Nanobody variants against a DNA alkylation repair protein from a Thermoprotei archaeon

Target sequence: MGIALRVIVNLARQNRREVFQLLKEWTSSNNKWVRRRAMASIATYIRAKPDDAEYCLKIVENLMEEEDKNVRKAVAWALREISKRDPEAVYNFLIKYASSQNRNTKWIVRSDSRKLPKNLKIKT

Starting nanobody, numbered sequentially along the chain: QVQLQESGGGLVQAGGSLRLSCAASGSIVSDYVMTWYRQAPGKQREWVATMNANGILYYASSVEGRFTLSRDNAKNTVYLQMNSLKPEDTAVYYCNLWQNRKDYWGQGTQVTVSS

Backbone model:
């Protein structure tokens, strides 16, 4: 079922807990387009609710080892949109994953660390 | 399966120092991440400092140069040494341990800095 991203964002403004539980379930789908839609929804939601970075990052975390290239790019995109609003939250999130040996996680960390402000540098 | 106990909070005059402890027990892996957060009344929880799995230390800009993380591996305890305290540092301080993609939280310890 296709649901417009604007509808999901409006529902989350009023029913954040319930909508975020749905997004969390989408990250576990066998359908890669459903997983990608969860990240697109997060990327759109954070624009409307810039203070909700931590809630968004809890959803994004489920896809930090994502093997599908298109979904993994959407993970990076969602993180970039969150970092525009709350760069310290994304910094704290990424430093937890900086020691990962998973190649897909490494790619995400490198991609999004370059978008952080200079003073939030991830050490190696 | 992991328990955290914060201690070391209290009341201190501005310019003073406190050392917070976060003691971890239970099934702890070698590559955990330990983070301190703080939350003042009516405000969102704020990141303070992190020791990552490689032992690299990160500090929020508001505390860098005043706060120092350290670890006692024998006791599975991480310390936050807080120097040059300001009234703005008044908050409940929480430690968080992250391992195997799960967060574990302590109950928090109150720090109050009087002017």

All structures and binding effects described here are predicted by computation rather than measured in a laboratory.

1. L57W/R101K changes the binder's Leu57 in CDR2, whose backbone hydrogen-bonds to target Lys123, and Arg101 in CDR3, which forms a salt bridge with target Glu65. Predicted binding is improved, and this variant becomes the template. Lys101 keeps the positive charge and the salt bridge, while Trp57 makes no lasting contact. The binder's Trp47 and Ser61 now reach target Glu88, and its Tyr58 stops packing against target Lys123. A small shift in seating may explain the gain, but neither swap can be credited alone.

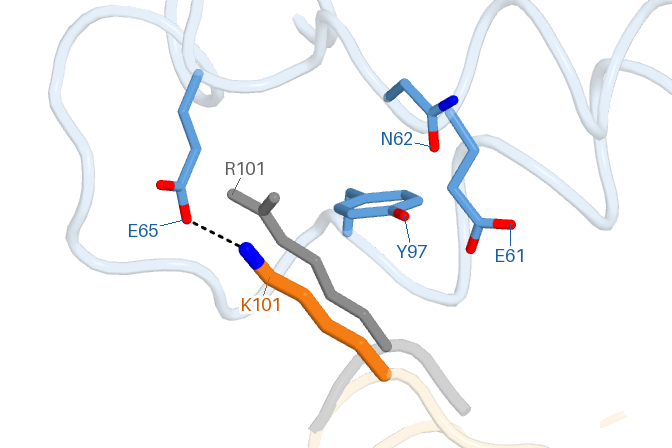
R101K beside target Glu61, Asn62, Glu65 and Tyr97, with the old side chain gray, the new one orange and target residues blue. Only one of the repeated predictions is pictured each time, with dashes for its possible hydrogen bonds; the description keeps to bonds found in a majority of the models.

2. N54L/Y58K alters two CDR2 residues. Asn54 only grazes target Ser99 and Lys123, whereas Tyr58 lies against target Tyr91 and Ile95 and hydrogen-bonds to the backbone of Lys123. Computed binding goes down sharply, with no reliable placement of the nanobody. Trading an aromatic ring for a flexible, charged chain on a hydrophobic patch is a plausible cause, though Leu54 may contribute.

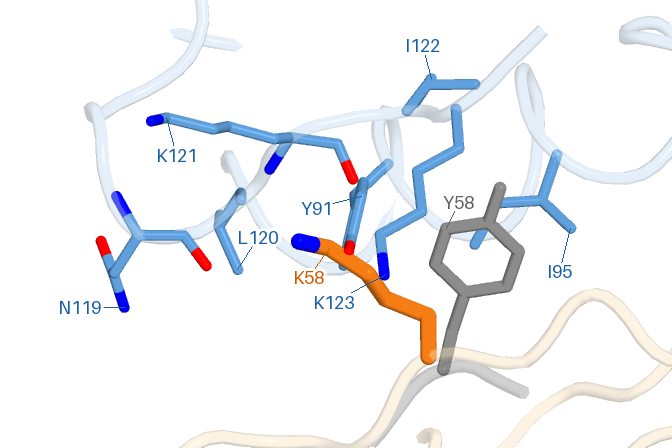
Y58K overlaid on the template's pose, with target Tyr91, Ile95 and Asn119 through Lys123.

3. N54D alone puts a negative charge on the binder residue that brushes target Ser99 and Lys123. Predicted binding is greatly reduced, and the binding mode becomes uncertain. Such light contacts do not explain the loss, especially as a nearby lysine might be expected to suit an acid. Asn54 may instead help shape the CDR2 turn.

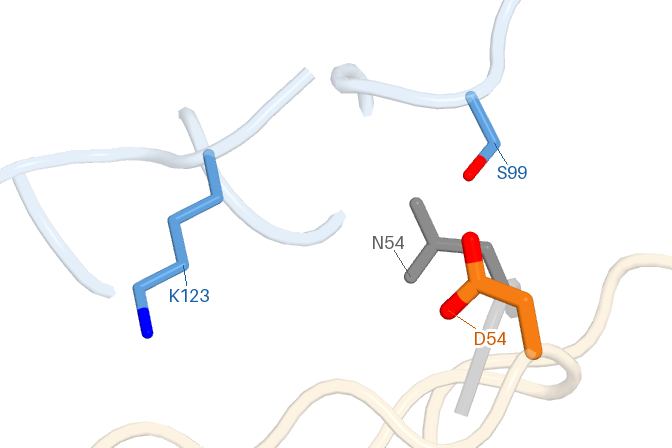
N54D overlaid on the template's pose, near target Ser99 and Lys123.

4. Y58V replaces the binder tyrosine that rests on target Tyr91 and Ile95 and bonds to the Lys123 backbone. The result is a large drop in computed binding, without a dependable pose. Valine is hydrophobic, but it probably falls short of covering the patch and has no side-chain group for the hydrogen bond.

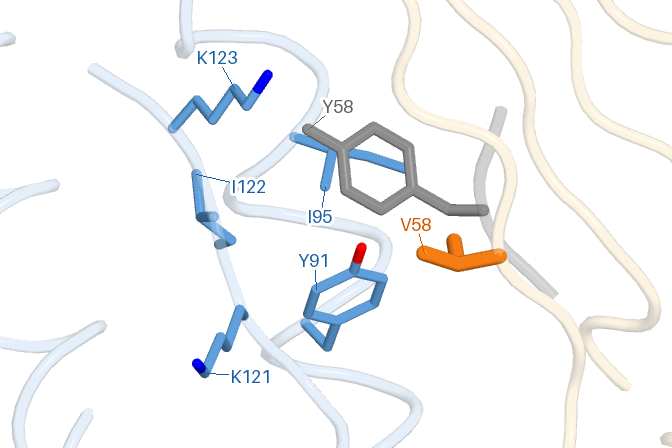
Y58V with target Tyr91, Ile95, Lys121, Ile122 and Lys123.

5. T50K/N52R changes two CDR2 residues that pack against target Ile95, of which Thr50 also hydrogen-bonds to target Asn92. Predicted binding is much reduced, and no convincing complex emerges. Two long, positive side chains may crowd a spot that compact ones fit, although their separate effects are unknown.

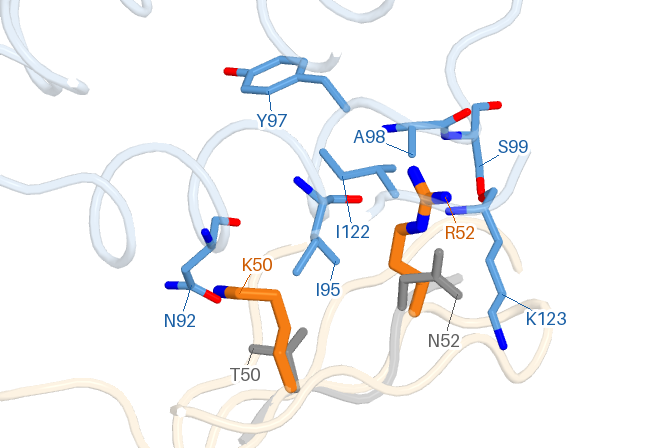
T50K/N52R overlaid on the template's pose, with target Asn92, Ile95, Tyr97, Ala98, Ser99, Ile122 and Lys123.

6. Y58N puts a small amide in place of the binder ring that contacts target Tyr91, Ile95 and the Lys123 backbone. Computed binding goes down steeply, leaving the pose unresolved. Asparagine can form hydrogen bonds but probably lacks tyrosine's reach and flat packing surface. Together with Y58V, this suggests that neither polarity nor hydrophobicity suffices in a small residue.

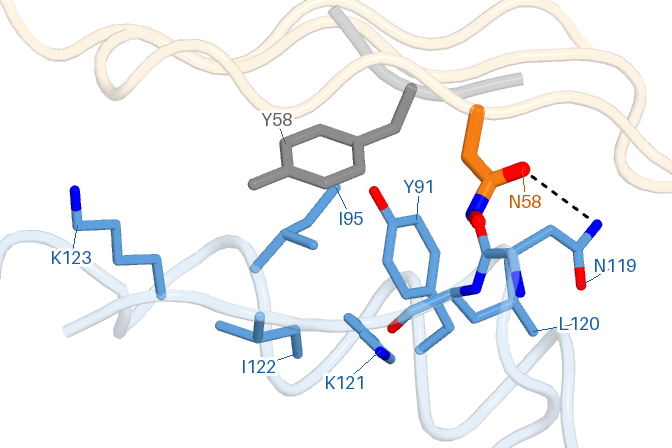
Y58N with target Tyr91, Ile95 and Asn119 through Lys123.

7. T50K/N54D changes the binder's Thr50, which meets target Asn92 and Ile95, and Asn54, at the fringe of target Ser99 and Lys123. Predicted binding is strongly reduced, and the nanobody has no settled position. Since N54D does this by itself, the variant says little about lysine at position 50.

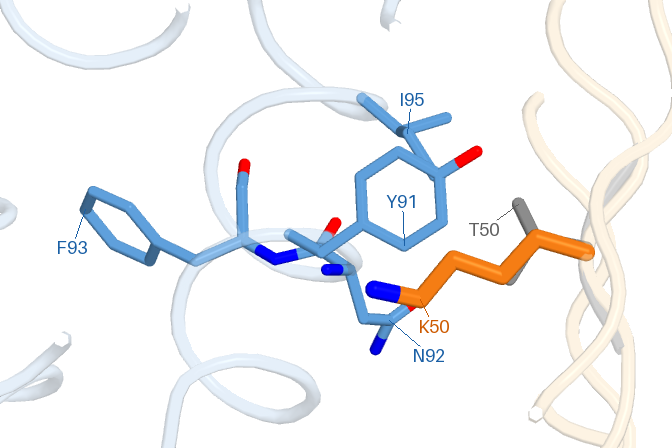
T50K overlaid on the template's pose, with target Tyr91, Asn92, Phe93 and Ile95.

8. V33I/T50P/I56S/D103G spans all three binder loops. Val33 in CDR1 packs against target Lys96, Thr50 contacts target Asn92 and Ile95, Ile56 leans on target Lys123, and Asp103 in CDR3 forms a salt bridge with target Lys58. Computed binding goes down by a wide margin, with no trustworthy pose. The swaps remove a hydroxyl, a hydrophobic side chain and a charge, and proline may distort the backbone, so no single cause stands out.

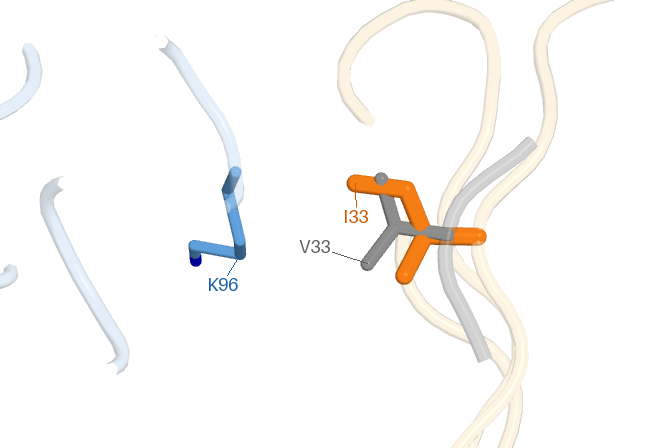
V33I overlaid on the template's pose, next to target Lys96.

9. V33N/Y58R replaces the binder's Val33, which sits against target Lys96, and Tyr58, which spans target Tyr91, Ile95 and the Lys123 backbone. A large reduction in predicted binding follows, and the docking is uncertain. Arginine has length and a planar tip, but its charge may suit this patch poorly. The effect of a polar residue at 33 cannot be separated out.

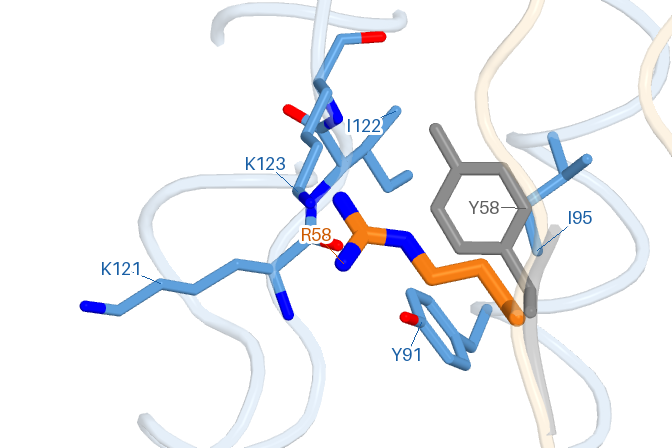
Y58R overlaid on the template's pose, with target Tyr91, Ile95, Lys121, Ile122 and Lys123.

10. N54T/I56N/Y58S/D103N changes three binder residues around target Lys123: Asn54 skims it, Ile56 packs against it, and Tyr58 bonds to its backbone while covering target Tyr91 and Ile95. It also neutralizes Asp103, the partner of target Lys58. Predicted binding is far weaker, and no clear pose is found. Losing the tyrosine could be enough, judging by the single swaps there, so the other three remain hard to assess.

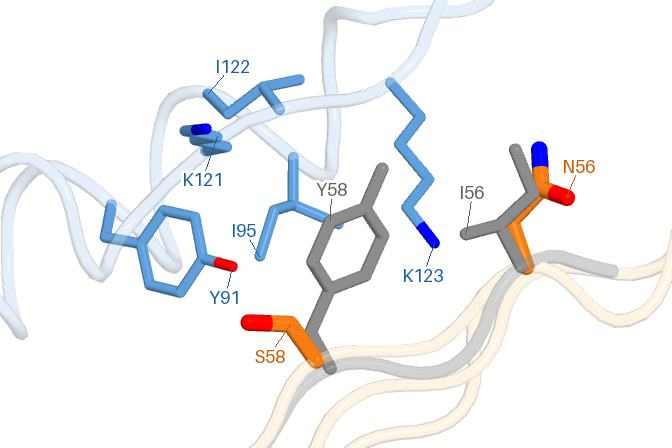
I56N/Y58S overlaid on the template's pose, with target Tyr91, Ile95, Lys121, Ile122 and Lys123.

11. T50D/A53T alters the binder's Thr50, in contact with target Asn92 and Ile95, and Ala53, which just reaches target Ser99 from CDR2. Computed binding goes down heavily, and the complex cannot be placed with confidence. Burying a carboxylate beside Ile95 could be costly, but Thr53 may share responsibility.

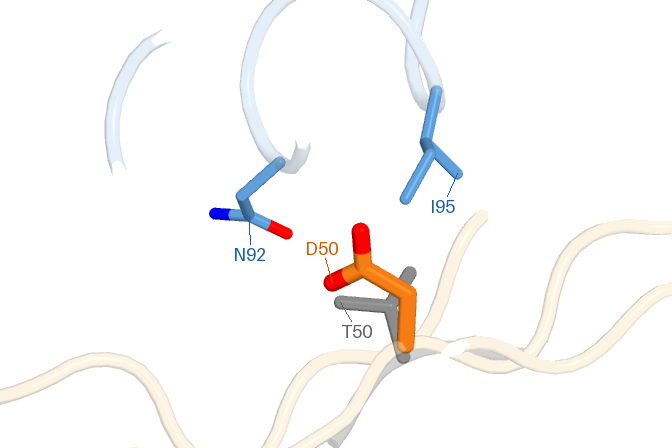
T50D overlaid on the template's pose, with target Asn92 and Ile95.

12. A53L enlarges the binder alanine that lightly touches target Ser99. Predicted binding is greatly improved, and the variant becomes the template. Leu53 itself makes no persistent contact with the target. The additions lie elsewhere: the binder's framework Gln44 packs against target Asp51, and Lys101 packs against target Glu61 and hydrogen-bonds through its backbone to target Lys58. The effect therefore seems indirect, perhaps through loop shape or the seating of the whole nanobody.

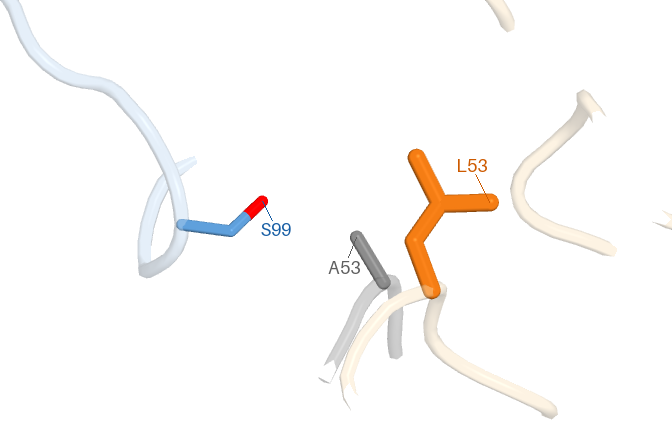
A53L near target Ser99.

13. Y58I/W98M replaces two binder aromatics. Tyr58 contacts target Tyr91, Ile95 and the Lys123 backbone, while Trp98 in CDR3 packs against target Glu61, Lys96 and Tyr97 and hydrogen-bonds to Glu61. Computed binding goes down a long way, with no credible pose. Both new residues are hydrophobic but lack a ring and a side-chain hydrogen-bond donor, which probably matters. Given the sensitivity of position 58, the cost of W98M is unclear.

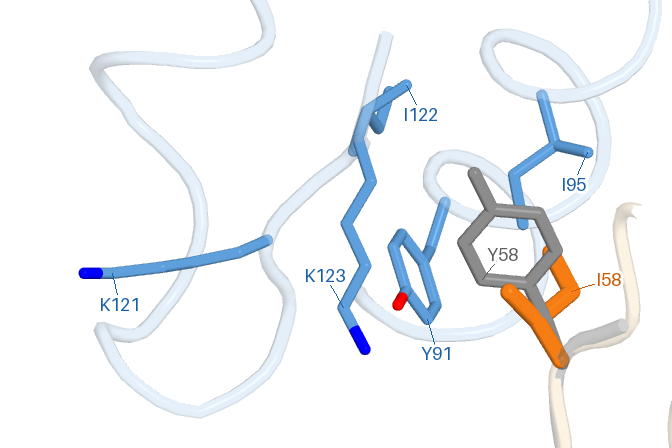
Y58I overlaid on the template's pose, with target Tyr91, Ile95, Lys121, Ile122 and Lys123.

14. M34V/N52A/W57L/K102I restores the binder's original Leu57 alongside three other swaps. Asn52 packs against target Ile95 and hydrogen-bonds to its backbone, while Met34 in CDR1, Trp57 and Lys102 in CDR3 have no stable target contacts. Predicted binding is improved, making this the new template. Ala52 only grazes Ile95, the other three still make no regular contact, and binder Lys101 loses its salt bridge to target Glu65. The contacts do not account for the gain, which may come from packing within the nanobody.

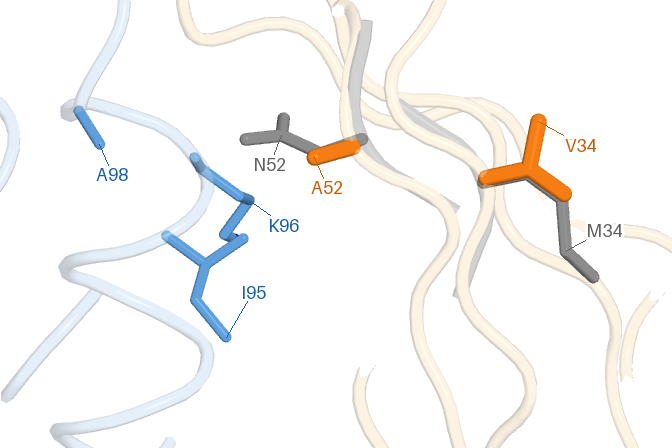
M34V/N52A with target Ile95, Lys96 and Ala98.

15. Y58L/K101F changes the binder's Tyr58, set against target Tyr91, Ile95 and the Lys123 backbone, and Lys101, which packs on target Glu61 and makes a backbone hydrogen bond to target Lys58. Predicted binding is severely reduced, and the pose is no longer well defined. Leucine probably cannot replace the tyrosine's ring and hydroxyl, and phenylalanine also removes a positive charge from beside an acidic surface.

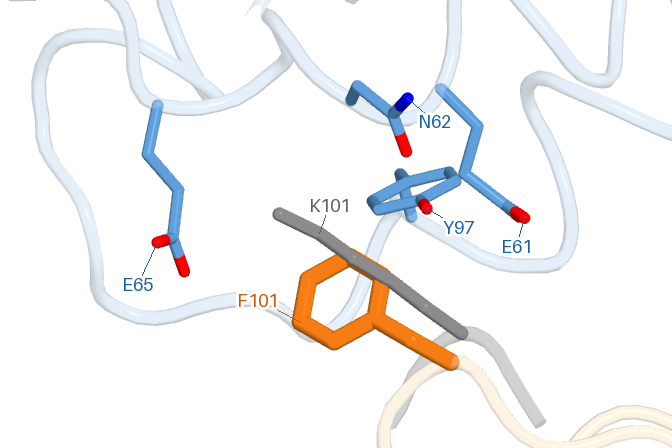
K101F overlaid on the template's pose, with target Glu61, Asn62, Glu65 and Tyr97.

16. Y58K/K101S again changes binder Tyr58, with its contacts to target Tyr91, Ile95 and Lys123, and Lys101, which meets target Lys58 and Glu61. Computed binding goes down drastically, with no reliable docking. Serine could keep a backbone hydrogen bond but would offer less packing. The missing tyrosine may well explain the result by itself.

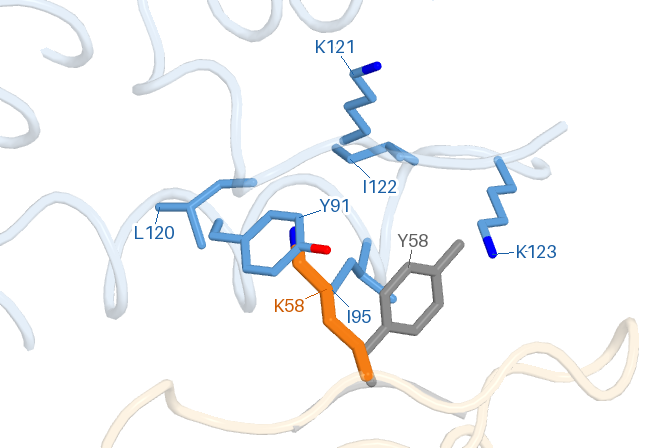
Y58K overlaid on the template's pose, with target Tyr91, Ile95 and Leu120 through Lys123.

The best design is variant 14, which differs from the start by M34V/N52A/A53L/R101K/K102I. Its predicted binding is greatly improved over the start, and its interface is modelled with confidence.

Final sequence: QVQLQESGGGLVQAGGSLRLSCAASGSIVSDYVVTWYRQAPGKQREWVATMALNGILYYASSVEGRFTLSRDNAKNTVYLQMNSLKPEDTAVYYCNLWQNKIDYWGQGTQVTVSS

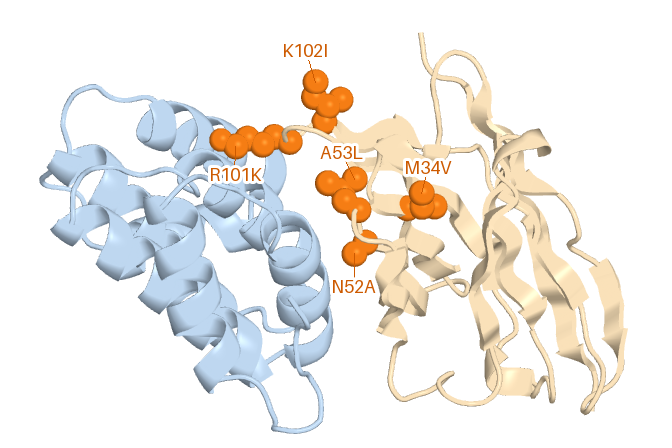
The final complex, with the target pale blue, the binder pale orange and the side chains that differ from the start as orange spheres.

Against this target, the predictions most clearly favor tyrosine at binder position 58, with a ring to cover target Tyr91 and Ile95 and a hydrogen bond to the Lys123 backbone. Every variant lacking it has far lower computed binding, though no other aromatic was tried. Asn54 is also worth keeping despite its marginal contacts.

The favored design surrounds target Asn92 with hydrogen bonds from binder Tyr37, Trp47 and Thr50, and reaches target Glu88 through Trp47 and Ser61. The binder's hydrophobic Val33 and Ile56 rest on target Lys96 and Lys123, respectively. In CDR3, Trp98 packs on target Lys96 and Tyr97 and bonds to Glu61, Lys101 lies against Glu61, and acidic Asp103 pairs with target Lys58 despite sitting near Glu61. Support for these residues is weaker, since none was swapped alone.

The predictions argue against small or aliphatic residues at binder position 58 and aspartate at 54, and less firmly against charge at 58 or charge or proline at 50. They favor preserving the central contacts and varying residues at their edge, with leucine at 53 the one gain traced to a single swap.